The target was an addiction module antidote protein from Pseudomonadota.

Target sequence: MSESGSSHDSLSPVDLKLLQKAFATGDQAVIVDALGVVARAKGMTAVAQATGVTRKALYIALGEGGNPRFSTLLAVADALGFRLQVAEKK

Starting nanobody sequence: QVQLQESGGGLVQPGGSLRLSCSASGSILSLLLMGWYRQALGKQRELVANIFIRGFEFYIDSVKGRFTISRDNAKNMVYLQMNSLKPEDTAVYFCNAWPAKYSPDGNDDPYWGQGTQVTVSS

Predicted structure:
Amino acid sequence: MSESGSSHDSLSPVDLKLLQKAFATGDQAVIVDALGVVARAKGMTAVAQATGVTRKALYIALGEGGNPRFSTLLAVADALGFRLQVAEKK
Amino acid sequence: QVQLQESGGGLVQPGGSLRLSCSASGSILSLLLMGWYRQALGKQRELVANIFIRGFEFYIDSVKGRFTISRDNAKNMVYLQMNSLKPEDTAVYFCNAWPAKYSPDGNDDPYWGQGTQVTVSS
């Protein structure tokens, strides 16, 4: 998480693994919390600019009890440097 | 504003155990995520474990099965139980926390403790 001052680097392996584990739970609250932490670590101003929403709106969407629109989720994924894929549920 | 203070570090032999504690000056129910990072001499600080307010725990692979993170909301404490310690666990361990709510002053920074030294040597 603690990287250089540049916000343009790819998603760190540790953060990617955190997000993968959070998404695997299928629990919206867990997923939103993990996204919020990774976004804050990257810089909420930069993420807000990349997603096209205000910092306040982003905090609400990715904060406690957040329920982001799917379009916001996709924009956040792009801003953080990952994409969503489907896998068979076993 | 929340202040974090670590304790419980020390010198221990390989295979030994230590329990780190992190006390918070305010209620940890206002904190979305608390966790432990460590920094070995000459290396970058790395995540060790996180515990989210709703109980989701995350561990890096090198500590899974050996370390357990927990929180005691009544005491405003977060703990790291470290078992089966190895020399490569030697580092300064930092407690950190991320607030749950947006601050009106716009401060996004996590809170950090001062660190506690853990030394594992034979």

All structures here were predicted, and every verdict on binding came from scoring their interfaces rather than from measurement.

## Mutant 1: Y102A and D108Q

The CDR3 mutations Y102A and D108Q were together predicted to be neutral, so the starting design remained the reference, the best design so far. Binder Y102 had rested against target K56 and Y59, and alanine reached only Y59. Binder D108 had touched target M44 and formed a salt bridge with R55 and a hydrogen bond with Y59, whereas glutamine merely lay against Y59. A new hydrogen bond from the backbone of binder P104 to target R55 may have offset these losses.

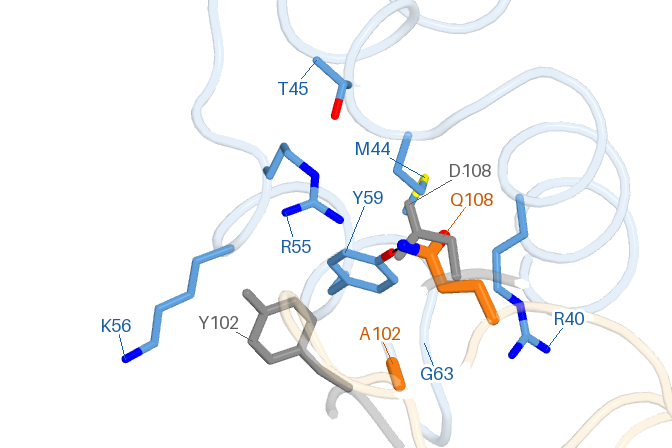
Y102A and D108Q near target M44, R55, K56 and Y59, with old side chains in gray, new ones in orange and target residues in blue. In every panel, a dashed line is a polar contact in that particular model; some don't hold up in repeat predictions, and the text doesn't count them.

## Mutant 2: L32Q and W98K

L32Q in CDR1 with W98K in CDR3 gave a far poorer predicted binder. In the reference, binder L32 lay against target D33 and V37, and binder W98 against target R40 and A41. The mutant could not be placed reliably on the target. Polar side chains probably suited this helix face poorly, and lysine may have been repelled by target R40, but the two effects were not separated.

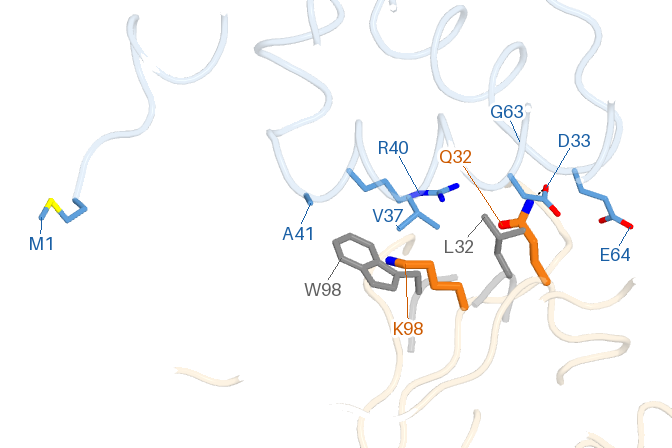
L32Q and W98K with target D33, V37, R40 and A41.

## Mutant 3: R54T

R54T in CDR2 was superior by the score and became the reference. The arginine had formed a salt bridge with target D33, touched A29 and hydrogen-bonded to its backbone. Threonine gave up both polar interactions and nestled against target A29 and V30. A short, branched side chain may have fitted this nonpolar patch better, since an exposed salt bridge often barely repays the cost of desolvating and ordering an arginine.

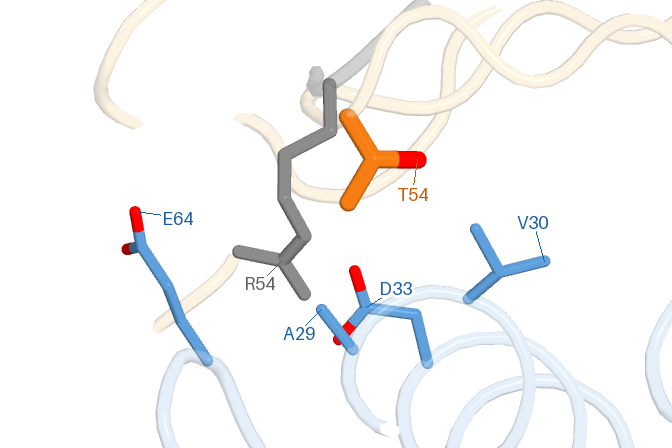
R54T with target A29, V30 and D33.

## Mutant 4: Y102P

Y102P ranked about level with the reference and was not retained. Tyrosine had hydrogen-bonded to target R55 and touched K56 and Y59, while proline kept only the Y59 contact. As in mutant 1, the aromatic ring appeared dispensable.

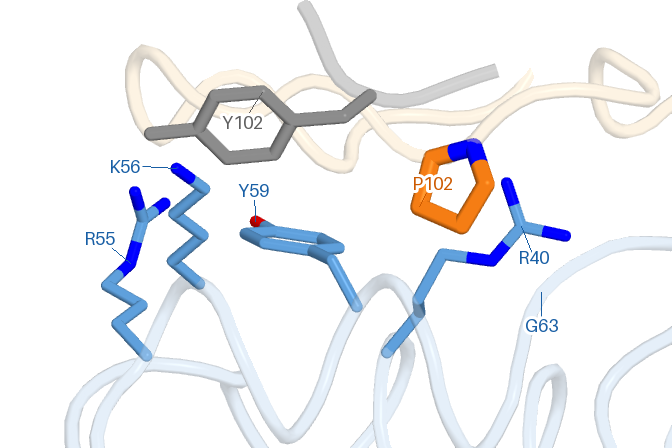
Y102P beside target R55, K56 and Y59.

## Mutant 5: F52L and D108N

Combining F52L in CDR2 with D108N produced a predicted loss. Leucine still met target D33 and A34 but, unlike phenylalanine, fell short of L18. Asparagine still touched target Y59 but lost the R55 salt bridge and the hydrogen bonds to Y59 and the M44 backbone. Mutant 1 had tolerated an amide at binder position 108, which cast suspicion on F52L without isolating it.

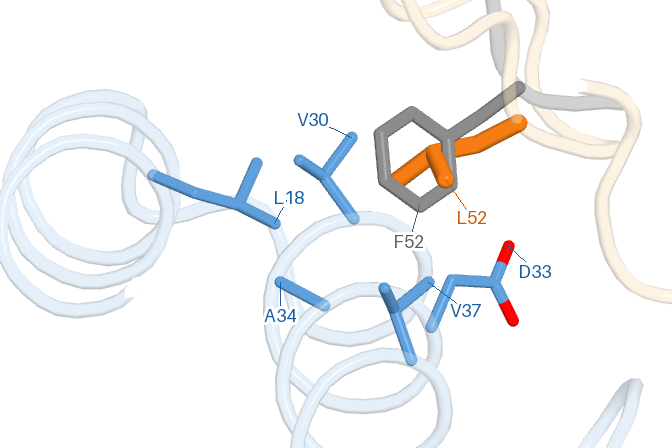
F52L among target L18, D33, A34 and V37.

## Mutant 6: F52E and F58L

F52E and F58L, both in CDR2, together ranked far worse. Binder F52 had contacted target L18, D33 and A34, and binder F58 had lain along target V14, K17, L18 and K21. No dependable binding geometry emerged for the mutant. Plausible causes were a carboxylate placed near target L18 and the acidic D33, and the loss of both aromatic surfaces.

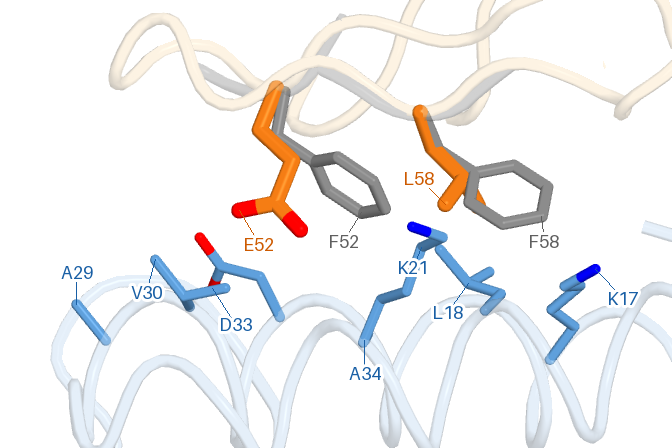
F52E and F58L overlaid on the reference pose, with target K17, L18, K21, D33 and A34.

## Mutant 7: F56Q and F58Y

The CDR2 pair F56Q and F58Y was predicted to be strongly deleterious. Binder F56 had covered target K21, A22, T25 and V30, next to the patch occupied by binder F58. The mutant's placement was too uncertain to assign new contacts. Glutamine was presumably a poor match for this largely nonpolar surface, although the tyrosine could also have been responsible.

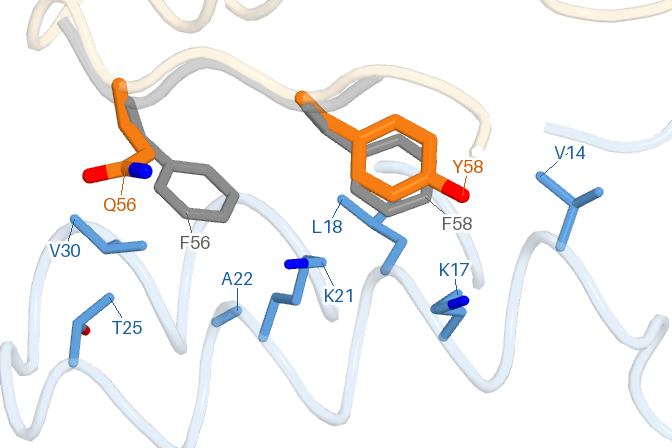
F56Q and F58Y overlaid on the reference pose, with target V14, L18, K21, A22, T25 and V30.

## Mutant 8: F58Y

F58Y alone was far inferior by the score, so F56Q was not needed to explain mutant 7. The ring still met target K17, L18 and K21, but nonpolar contact with V14 gave way to a hydrogen bond to its backbone. Binder G106 also lost its backbone hydrogen bond to target R55. The contact changes were modest for so large an effect; burying a hydroxyl in a snug site may have cost more than the new bond returned.

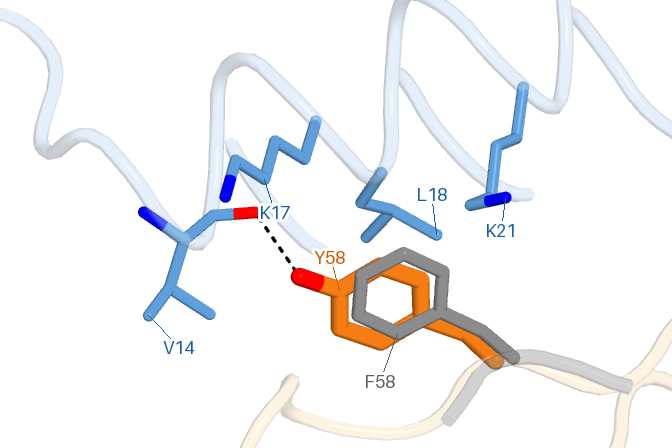
F58Y with target V14, K17, L18 and K21.

## Mutant 9: A100L

A100L in CDR3 brought a predicted gain and joined R54T in the reference. The backbone hydrogen bond to target R40 persisted, and the longer side chain now reached target E64. Leucine probably added buried surface against the methylene groups of that glutamate, as even a charged residue can offer a nonpolar contact.

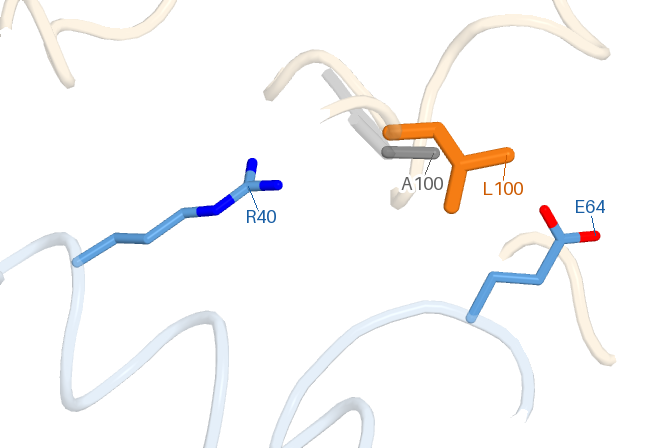
A100L with target R40 and E64.

## Mutant 10: T54P and G106S

T54P in CDR2 with G106S in CDR3 caused a large predicted loss. Proline lost threonine's contacts with target A29 and V30, while serine, like glycine, only grazed target R55, and also brushed Y59. Binder I53 newly met target V30, the backbone of binder G55 bonded to target K21, and binder D61 lost its salt bridge with target K17. These shifts suggested that proline had reshaped CDR2, though serine could not be cleared of a role.

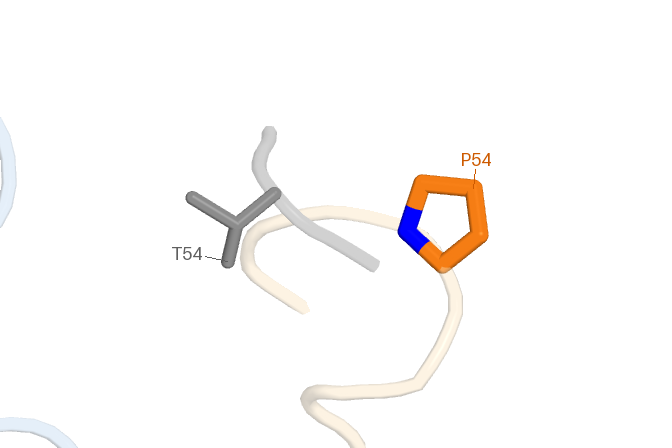
T54P with the earlier binder overlaid on the new pose and no target residue near enough to draw.

## Mutant 11: G106T

G106T left the ranking essentially unchanged and was set aside. Glycine's marginal contact with target R55 disappeared, and threonine found no lasting partner. This position therefore seemed to contribute little.

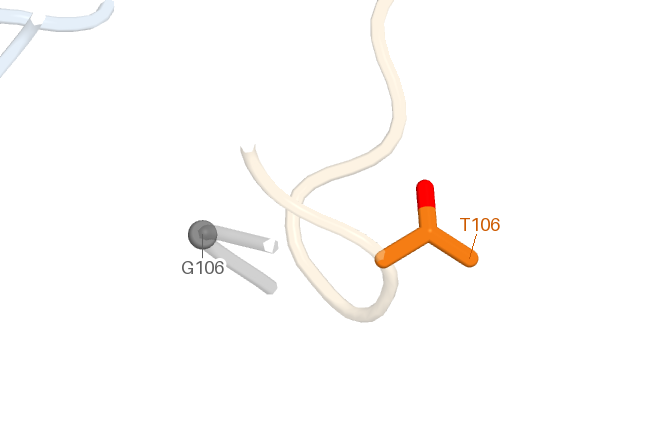
G106T with the earlier binder overlaid on the new pose and no target residue within drawing range.

## Mutant 12: S103Y

S103Y in CDR3 was predicted to be neutral and was not carried forward. Neither serine nor tyrosine engaged the target consistently, so the added ring apparently had nothing to bury itself against.

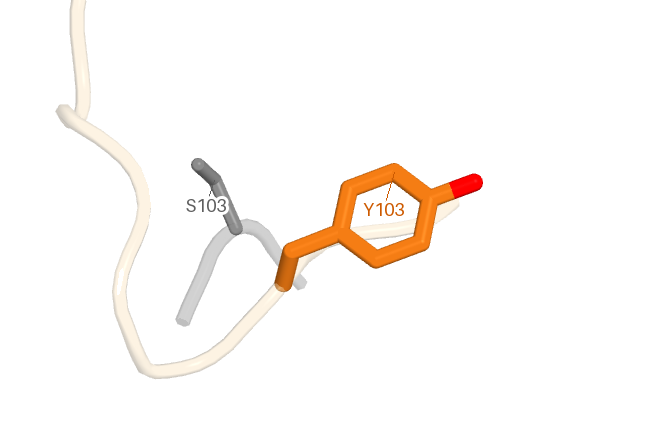
S103Y, with no target residue close enough to show.

## Mutant 13: I53Y

I53Y in CDR2 made a poorer predicted binder. Isoleucine had only skimmed target D33, whereas tyrosine leaned on target E64. Meanwhile, binder L32 lost contact with target D33, and binder F56 with target L18. The bulky ring may have gained its contact by unsettling its neighbours.

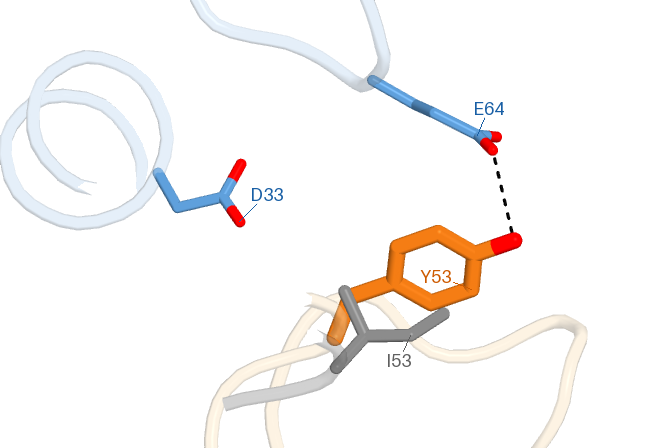
I53Y with target D33 and E64.

## Mutant 14: L33D and F58M

With L33D in CDR1 and F58M, the design ranked far worse. Binder L33 had rested on target V37, and binder F58 on the target helix from V14 to K21, but the mutant had no trustworthy pose. A charge beside valine, or a flexible chain in place of a flat ring, could each have been responsible.

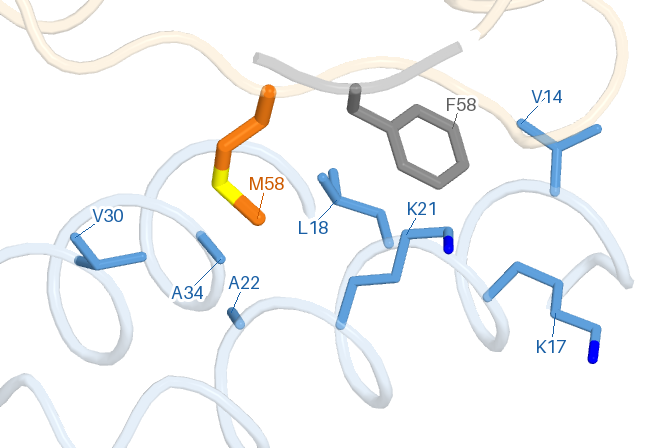
F58M near target V14, K17, L18 and K21.

## Mutant 15: L33A and Y102P

L33A with Y102P was superior by the score, and both mutations entered the reference. Alanine kept only a trace of leucine's contact with target V37, and proline retained target Y59 but lost R55. However, binder L32 now reached target G36 and R40, and binder I53 reached target E64. The smaller residue 33 may have let its neighbours settle closer. The earlier neutrality of Y102P supported that reading, but L33A was never tested alone.

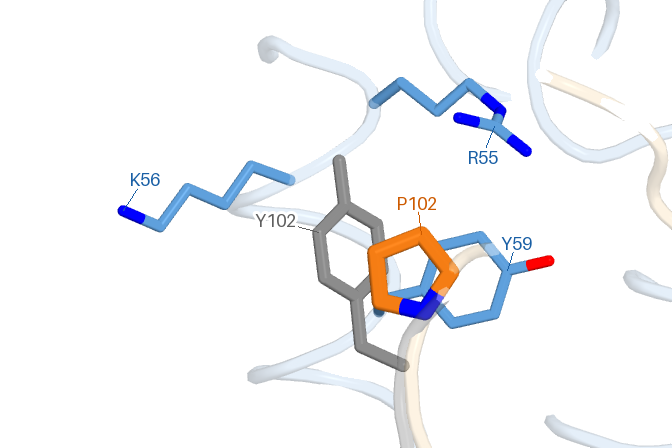
Y102P with target R55, K56 and Y59.

## Mutant 16: A33Y and F58W

A33Y together with F58W was far inferior by the score. Tyrosine restored fuller contact with target V37, and tryptophan met the same target residues as phenylalanine. Yet binder I60 lost contact with target V14, and binder W98 with target V37. One or both larger rings may have propped the surfaces apart.

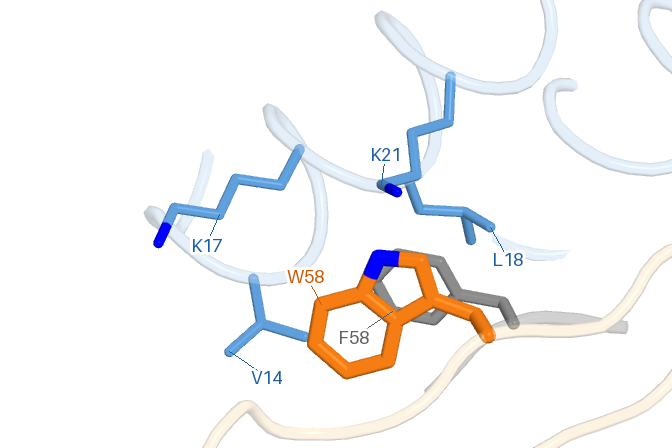
F58W with target V14, K17, L18 and K21.

## Mutant 17: A33L and D108S

The reversion A33L, paired with D108S, was predicted to be deleterious. Leucine regained target V37, but the contacts that binder L32 and I53 had acquired in mutant 15 vanished, consistent with crowding. Serine touched target R40 and kept a hydrogen bond to Y59, but lost the R55 salt bridge and the interactions with M44. Either mutation could have contributed.

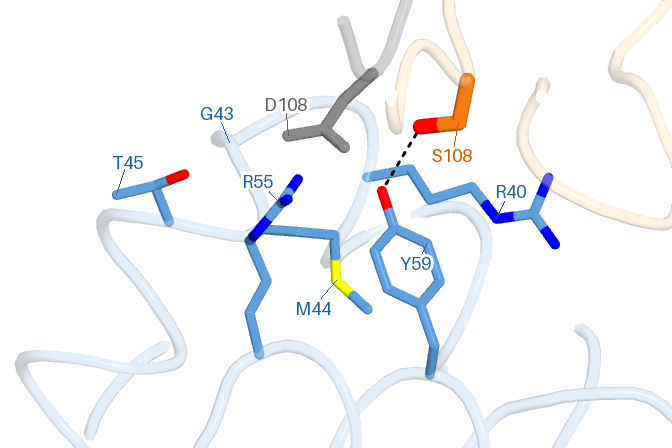
D108S near target R40, M44, R55 and Y59.

## The final design

The best design overall was mutant 15, which carried L33A, R54T, A100L and Y102P and ranked far better than the starting nanobody.

Final sequence: QVQLQESGGGLVQPGGSLRLSCSASGSILSLLAMGWYRQALGKQRELVANIFITGFEFYIDSVKGRFTISRDNAKNMVYLQMNSLKPEDTAVYFCNAWPLKPSPDGNDDPYWGQGTQVTVSS

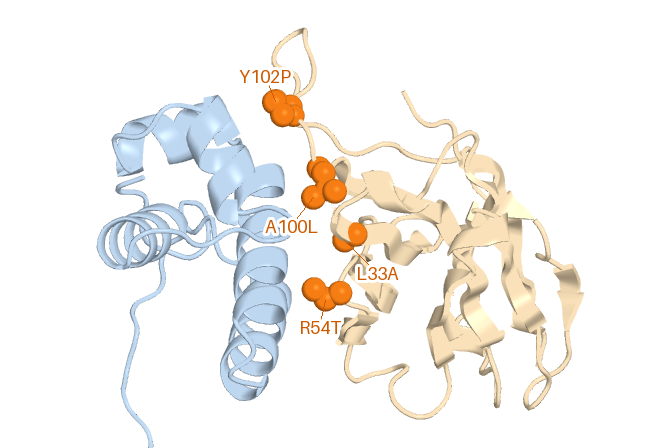
The whole final complex, with the target in pale blue, the binder in pale orange and side chains that differ from the start as orange spheres.

The predictions favored a mainly hydrophobic surface laid across the target's helices. Binder F52, F56 and F58 covered the region around target V14, L18, V30 and A34, while binder L32 and W98 met target V37 and R40. At the edge, framework L47 and I60 touched target V14, and framework D61 paired with target K17. The clearest preference was for phenylalanine at binder position 58, where even an added hydroxyl caused a large predicted loss. Evidence for binder positions 32, 52, 56 and 98 came only from double mutants.

Around this core, the favored binder residues were threonine at 54, leucine at 100 and probably a small side chain at 33. Aspartate at 108, facing target R55 and Y59, appeared worth keeping though not indispensable, while binder positions 102, 103 and 106 tolerated the single mutations tried. The predictions argued against polar or charged groups in the hydrophobic core, against extra bulk at binder positions 53 and 58 and, less certainly, against a large residue at 33 or proline at 54.